Scientist: The target is a MazF family toxin from Bacillota: MGDICYIDFGEAYVSEIGYQHFGIILAFFHNKAFVVPMSGNHTAYVQAYSKDNPNGKRHLMRLGKVEGMNKESVLFINDAKFINTARIIDVKAHLSRQSELFKEIKQRVIKCLE

The starting antibody Fv, numbered sequentially along each chain, is: VH: QVQLVQSGAEVKKPGSSVKVSCKASGGSISKQYISWVRQAPGQGLEWMGWILPEDDITNYAQKFQGRVIITADESSNTAYMELNSLKSEDTAVYYCAKSLVKIDKNGWIFFILALDIWGQGTMVTVSS VL: DIVLTQTPLSLPVSLGDQASISCRSSQSYNDGFGNNYLHWYLQKPGQSPKLLIYKVSNRFSGVPDRFSGSGSGTDFTLKISRVEAEDLGVYFCSQLGRFRRTTFGAGTKLELK

Modelled complex:
Amino acid sequence: MGDICYIDFGEAYVSEIGYQHFGIILAFFHNKAFVVPMSGNHTAYVQAYSKDNPNGKRHLMRLGKVEGMNKESVLFINDAKFINTARIIDVKAHLSRQSELFKEIKQRVIKCLE
Amino acid sequence: QVQLVQSGAEVKKPGSSVKVSCKASGGSISKQYISWVRQAPGQGLEWMGWILPEDDITNYAQKFQGRVIITADESSNTAYMELNSLKSEDTAVYYCAKSLVKIDKNGWIFFILALDIWGQGTMVTVSS
Amino acid sequence: DIVLTQTPLSLPVSLGDQASISCRSSQSYNDGFGNNYLHWYLQKPGQSPKLLIYKVSNRFSGVPDRFSGSGSGTDFTLKISRVEAEDLGVYFCSQLGRFRRTTFGAGTKLELK
Repeated sequence: MGDICYIDFGEAYVSEIGYQHFGIILAFFHNKAFVVPMSGNHTAYVQAYSKDNPNGKRHLMRLGKVEGMNKESVLFINDAKFINTARIIDVKAHLSRQSELFKEIKQRVIKCLE
Repeated sequence: QVQLVQSGAEVKKPGSSVKVSCKASGGSISKQYISWVRQAPGQGLEWMGWILPEDDITNYAQKFQGRVIITADESSNTAYMELNSLKSEDTAVYYCAKSLVKIDKNGWIFFILALDIWGQGTMVTVSS
Repeated sequence: DIVLTQTPLSLPVSLGDQASISCRSSQSYNDGFGNNYLHWYLQKPGQSPKLLIYKVSNRFSGVPDRFSGSGSGTDFTLKISRVEAEDLGVYFCSQLGRFRRTTFGAGTKLELK
């Protein structure tokens, strides 16, 4: 839990993250992982909610520039899903479960179910 | 500076288990990747796995999956490696080592995982 | 998993010689950010291994500048510009592969002629 992975999400419908993207793992359950997809899409990043953008879209969450990535990253909170762990291509970085950022991501996902 | 001190040499019978300890001083192991590496007499180095204690995450080499258990006790600042179902081929020096990582202000851990600090080694002899 | 092949397995030298040790990986790997996690260690007789070079070419703290690492793709080299007695021992390369798993080469023994 807390790993940023490179994932083959496969084919997707409109508004879903598809094909090879990064995602952050929030949980494992048997042969599946619960992931929040990431993207470097600049338009999504600009539109995302943050303390500096309080009127932004709340289904998007800014991560900023993660060291070693080319672009500023945004999480697609409302595209969080279970995937088969076989879709995971590699692990690129780790976010500690004790960090405030990890706790915030988890809370944003939970709030989608409320 | 972190230092790693391992438990003493052990002699074991085939089929038994061994648990080697690795106590850290001069720093906490909580945010450190602690690896275990073994070396049979006259042979090269063989990576066995690592633990990240803070998140209780382990990773094992495929060869040892199912036989090795790596744990950590943050309160005693000690990592452990247990190897089960010992065979004579498991006779080796077992090392613990601290991995080099970079941690940013937001809690991201970026891998390097070079082994920068090593314990003194623990000889485990498996003989009948 | 990545297999690392070191050559030569034994390298006889005289003190003051230049030495070159090769490490070849079975497949090219990097972290997708351009980093290559190929590391070099020295193990002197009766001692634990010590880190010399990390990420191909970065000397670890306290390592003399006569040690240098280079390479890319699948081919990596450790060079010692002038071998000293304290440099004798076994050199290992290692590579961080997929899923943060590590492999080691078989080692190269640097020894006096």

Colleague: All structures and outcomes here come from computation, not from measurement.

Scientist: What do heavy Asp55→Lys and Phe111→Val do?

Colleague: Predicted affinity is much lower. Heavy Asp55 originally forms a salt bridge with target Arg97, which lysine would probably repel, while heavy Phe111 lies along target Val91 to His94. The variant has no reliable placement, so its contacts are unknown.

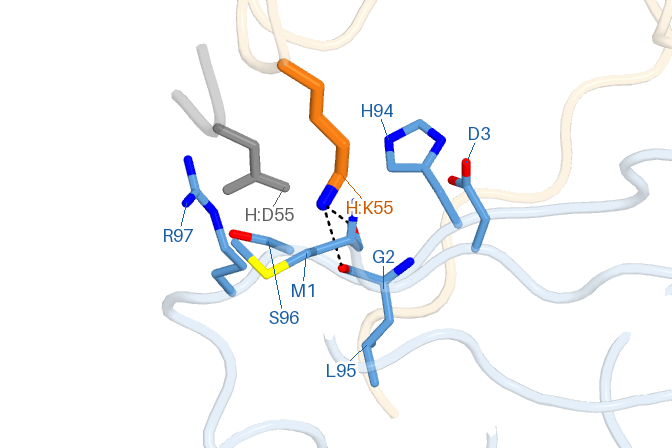
Heavy Asp55→Lys near target His94 and Arg97, with the old side chain gray, the new orange and target residues blue. Only one of the repeated predictions is pictured each time, with dashes for its possible hydrogen bonds; a bond that most other predictions lack is treated as absent in the text.

Scientist: And heavy Phe111→Met with light Arg98→Leu?

Colleague: A large predicted loss. Methionine is hydrophobic but has no ring, and leucine cannot replace arginine's hydrogen bond to the target Ile89 backbone. Either could matter, but the new pose is uncertain.

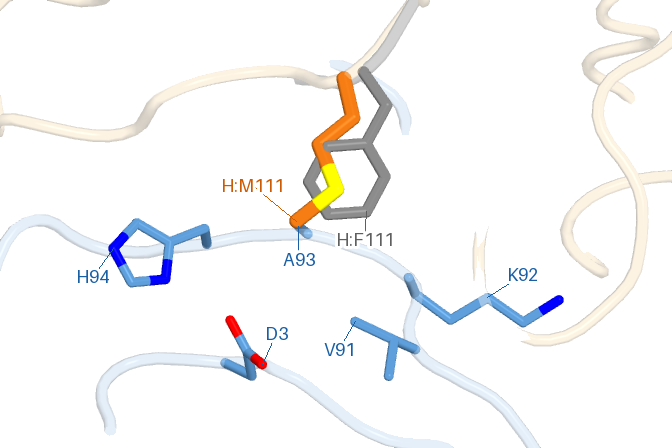
Heavy Phe111→Met beside target Val91 to His94.

Scientist: What about light Phe33→Leu and Arg98→Asp?

Colleague: The pair is computed to be strongly unfavorable. Light Phe33 normally touches target Phe22, Gly68, Met69 and Lys92, and light Arg98 rests against target Asp90. Without a dependable pose, I can only suspect poorer packing and repulsion between aspartates.

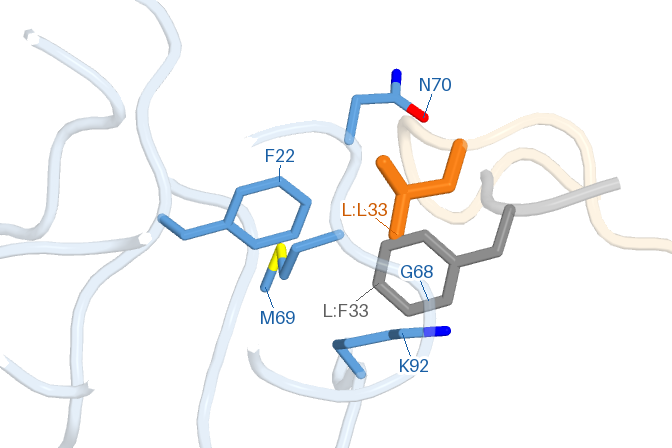
Light Phe33→Leu near target Phe22, Met69 and Lys92.

Scientist: How do heavy Asp55→Tyr and Phe111→Leu fare?

Colleague: By the model, this design is far less likely to bind. Its position is unresolved, but tyrosine lacks the charge that pairs with target Arg97, and leucine offers the target strand less surface.

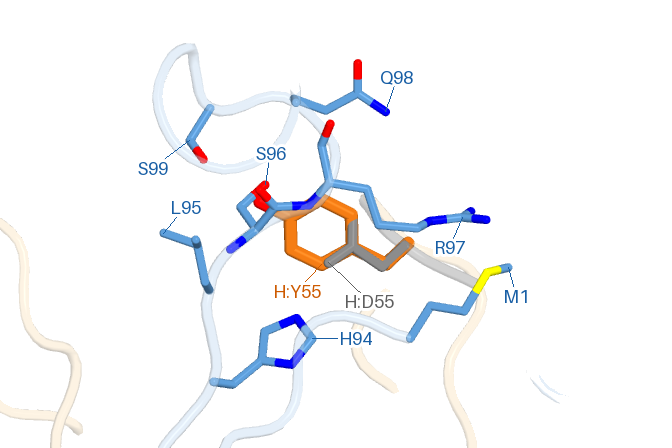
Heavy Asp55→Tyr, overlaid on the earlier pose, near target His94 and Arg97.

Scientist: Heavy Glu54→Gly with heavy Phe111→Ile?

Colleague: The predicted effect is negative. Glycine removes a side chain that hydrogen-bonds to target Ser96 and touches Gln98, and isoleucine replaces a flat ring with a branched group. No trustworthy pose shows which matters.

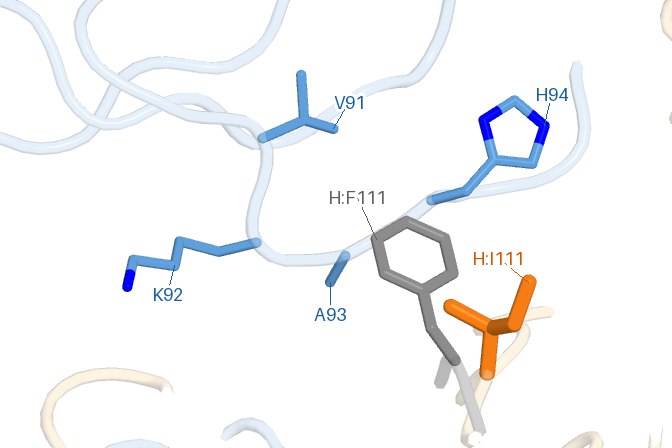
Heavy Phe111→Ile beside target Val91 to His94.

Scientist: What happens with heavy Trp108→Lys and Phe111→Thr?

Colleague: Predicted affinity is far lower. Heavy Trp108 sits among target Ile4, Ile24, Val66, Leu95 and Leu101, hydrophobic surroundings that presumably suit a charge poorly. The variant cannot be placed with confidence, and the starting design remains the running best.

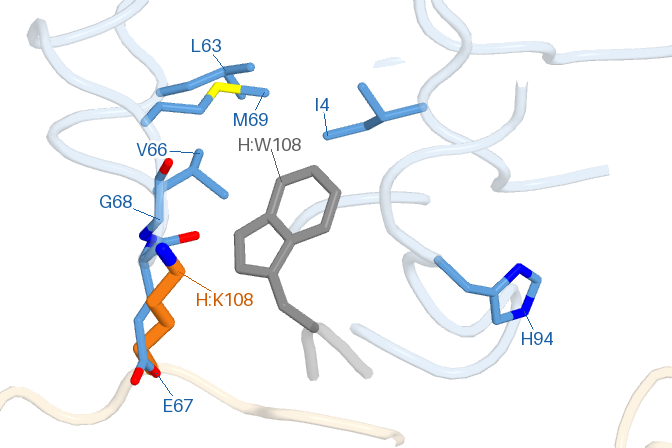
Heavy Trp108→Lys, overlaid on the earlier pose, near target Ile4 and Val66.

Scientist: And heavy Ile57→Glu with light Gly32→Phe?

Colleague: A predicted gain, and both substitutions enter the running best. Light Gly32 only grazes target Lys92, whereas phenylalanine meets target Phe22. Heavy Ile57 makes little contact, and glutamate brings a like charge near target Asp3. The new aromatic packing plausibly outweighs that, along with lost hydrogen bonds to target Arg97 and Lys92, though the trial cannot separate the substitutions.

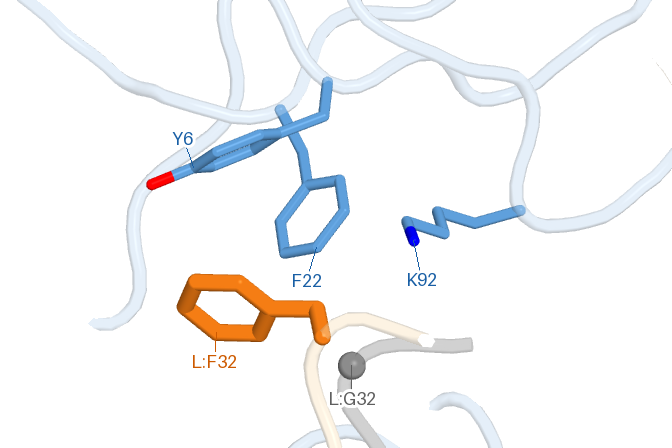
Light Gly32→Phe near target Tyr6, Phe22 and Lys92.

Scientist: What about heavy Leu115→Ile and light Arg100→Met?

Colleague: That is computed to be unfavorable. Methionine keeps arginine's contact with target Val91 but loses its salt bridge to Asp3, a likely cost. Neither residue at heavy 115 steadily touches the target, although an indirect effect is possible.

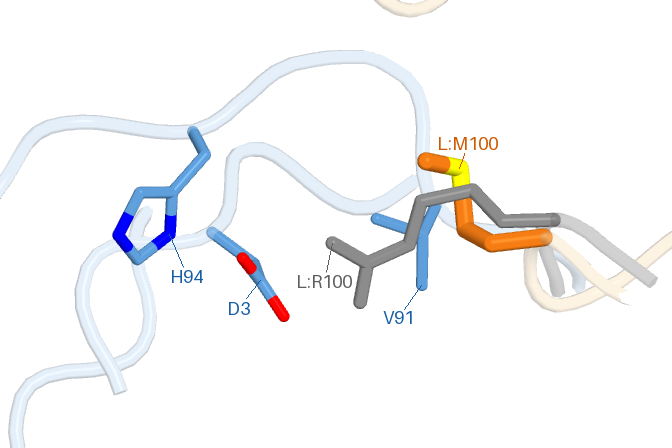
Light Arg100→Met near target Asp3 and Val91.

Scientist: Heavy Glu54→Ile with light Tyr29→His?

Colleague: Predicted affinity is higher, so both carry forward. Histidine retains tyrosine's hydrogen bond to target Asp90, and heavy 54 goes from marginal contact to nothing steady, so these sites explain little. Changes elsewhere may help: heavy Gly107 gains a backbone hydrogen bond with target Ser96, heavy Trp108 meets target Val66, and heavy Glu57 is no longer close to target Asp3.

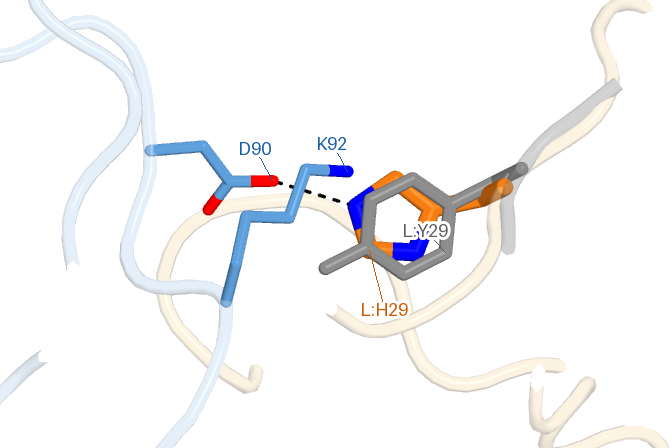
Light Tyr29→His near target Asp90 and Lys92, with the old binder overlaid on the new pose.

Scientist: How about heavy Gly107→Asn and light Arg98→Asn?

Colleague: The predicted effect is strongly negative. The pose shifts, heavy 107 loses its backbone bond with target Ser96, and light 98 now only brushes target Asp90. Glycine may permit a close backbone approach that larger residues hinder.

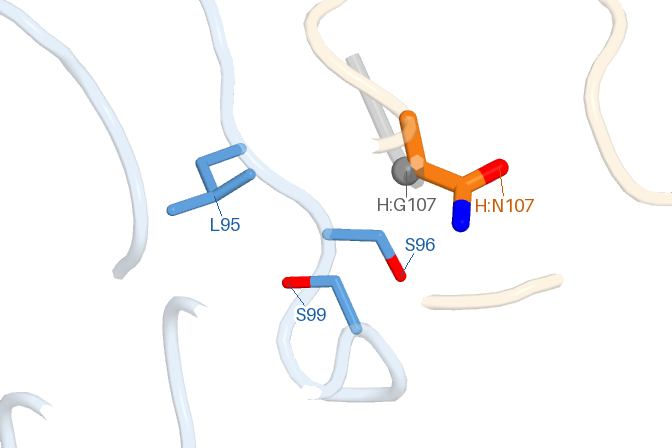
Heavy Gly107→Asn near target Leu95, Ser96 and Ser99.

Scientist: And heavy Gly107→His with light Phe32→Met?

Colleague: This design is less likely to bind, by the model. In the running best, light Phe32 nestles among target Ile4, Phe22, Met38, Leu63, Lys71, Lys92 and Ala93. In a shifted pose, methionine keeps only part of that packing and adds target Met69. Histidine touches target Leu101 and hydrogen-bonds to the Leu63 backbone, but gives up the Ser96 bond.

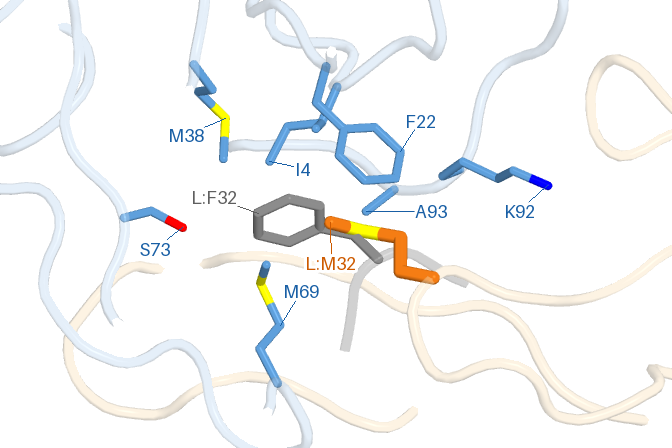
Light Phe32→Met near target Ile4, Phe22, Met69 and Lys92.

Scientist: What do light Phe32→Asp and Phe33→Tyr do?

Colleague: They bring a large predicted loss. Aspartate touches only target Met69, probably because a small charged group suits the hydrophobic pocket poorly. The binder shifts, and light 33 trades packing against target Val66 and Met69 for Gly68, Asn70 and a hydrogen bond to the Met69 backbone.

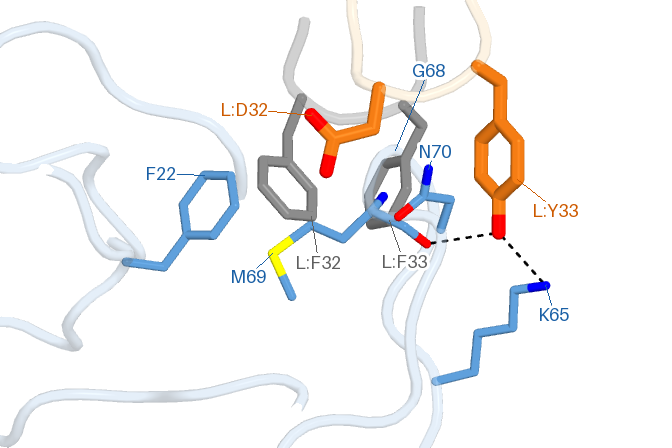
Light Phe32→Asp and Phe33→Tyr near target Gly68, Met69 and Asn70, with the old binder overlaid on the new pose.

Scientist: Heavy Phe111→Tyr with light Arg100→Lys?

Colleague: Predicted affinity is essentially unchanged, and the running best stays. Either ring rests against target His94. Light Arg100 by now scarcely reaches target Asp3, and lysine merely skims target His94, so these conservative substitutions seem to sacrifice little.

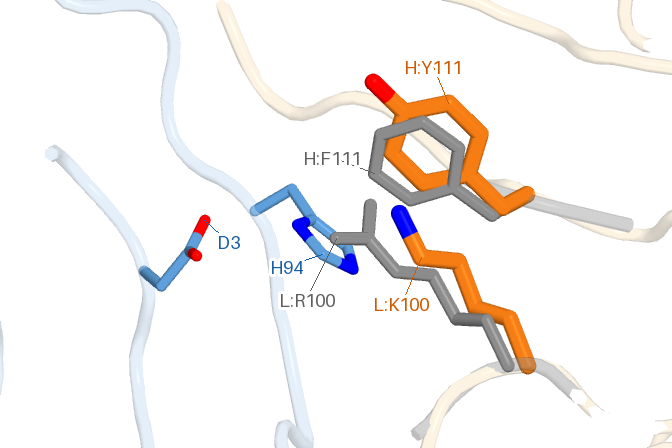
Heavy Phe111→Tyr and light Arg100→Lys near target Asp3 and His94.

Scientist: What about heavy Phe111→Thr and light Phe32→Gly?

Colleague: Together they are computed to be unfavorable. Neither new residue holds a steady contact, and the pose moves. Losing one ring from target His94 and the other from the Phe22 pocket could each contribute.

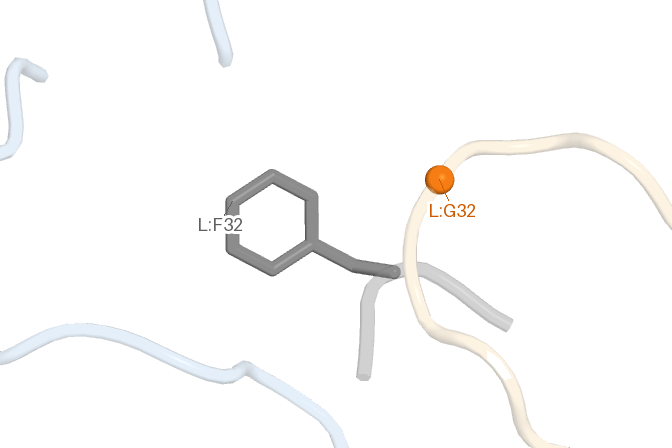
Light Phe32→Gly, with the old binder overlaid on the new pose and no target residue near enough to draw.

Scientist: And light Asn30→Gly with light Phe32→Ile?

Colleague: Predicted affinity is much lower. Light 30 keeps its backbone hydrogen bond to target Lys92. Isoleucine, however, reaches only target Tyr6 and Phe22, and its backbone no longer bonds to Lys71 and Lys92, making it the likelier cause.

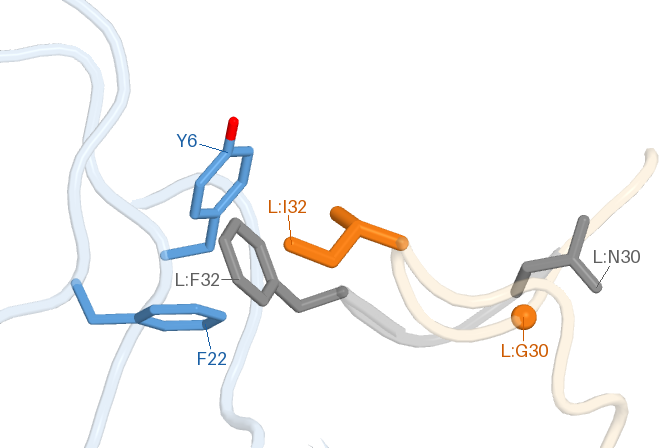
Light Asn30→Gly and Phe32→Ile with target Tyr6 and Phe22, the old binder overlaid on the new pose.

Scientist: Which design is best overall?

Colleague: The one carrying heavy Glu54→Ile and Ile57→Glu with light Tyr29→His and Gly32→Phe. Its predicted affinity is far higher than the starting design's, with moderate confidence in the interface. Its sequence is: VH: QVQLVQSGAEVKKPGSSVKVSCKASGGSISKQYISWVRQAPGQGLEWMGWILPIDDETNYAQKFQGRVIITADESSNTAYMELNSLKSEDTAVYYCAKSLVKIDKNGWIFFILALDIWGQGTMVTVSS VL: DIVLTQTPLSLPVSLGDQASISCRSSQSHNDFFGNNYLHWYLQKPGQSPKLLIYKVSNRFSGVPDRFSGSGSGTDFTLKISRVEAEDLGVYFCSQLGRFRRTTFGAGTKLELK

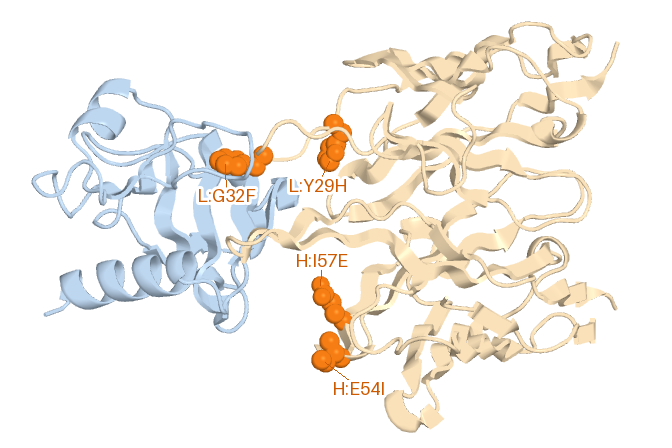
The final complex, with the target pale blue, the binder pale orange and side chains that differ from the start as orange spheres.

Scientist: So what does this target want from a binder?

Colleague: The predictions favor large aromatic side chains on its hydrophobic patches: light Phe32 in the pocket around target Phe22, and heavy Trp108 against target Ile4, Val66 and Leu95. Heavy 111 accepts phenylalanine or tyrosine against target His94. Light Phe33 covers target Val66 and Met69, while light Phe99, never varied, covers target Ile88 to Val91.

Polar contacts surround these rings. The backbones of heavy Gly107 and Ile109 pair with target Ser96 and His94, light His29 and Arg98 meet target Asp90, and heavy Lys102 forms a salt bridge with target Glu67.

Because the substitutions come in pairs, individual preferences are inferences. Still, the predictions favor keeping glycine at heavy 107 and arginine at light 98, and avoiding nonaromatic replacements, charged or neutral, for the interface rings.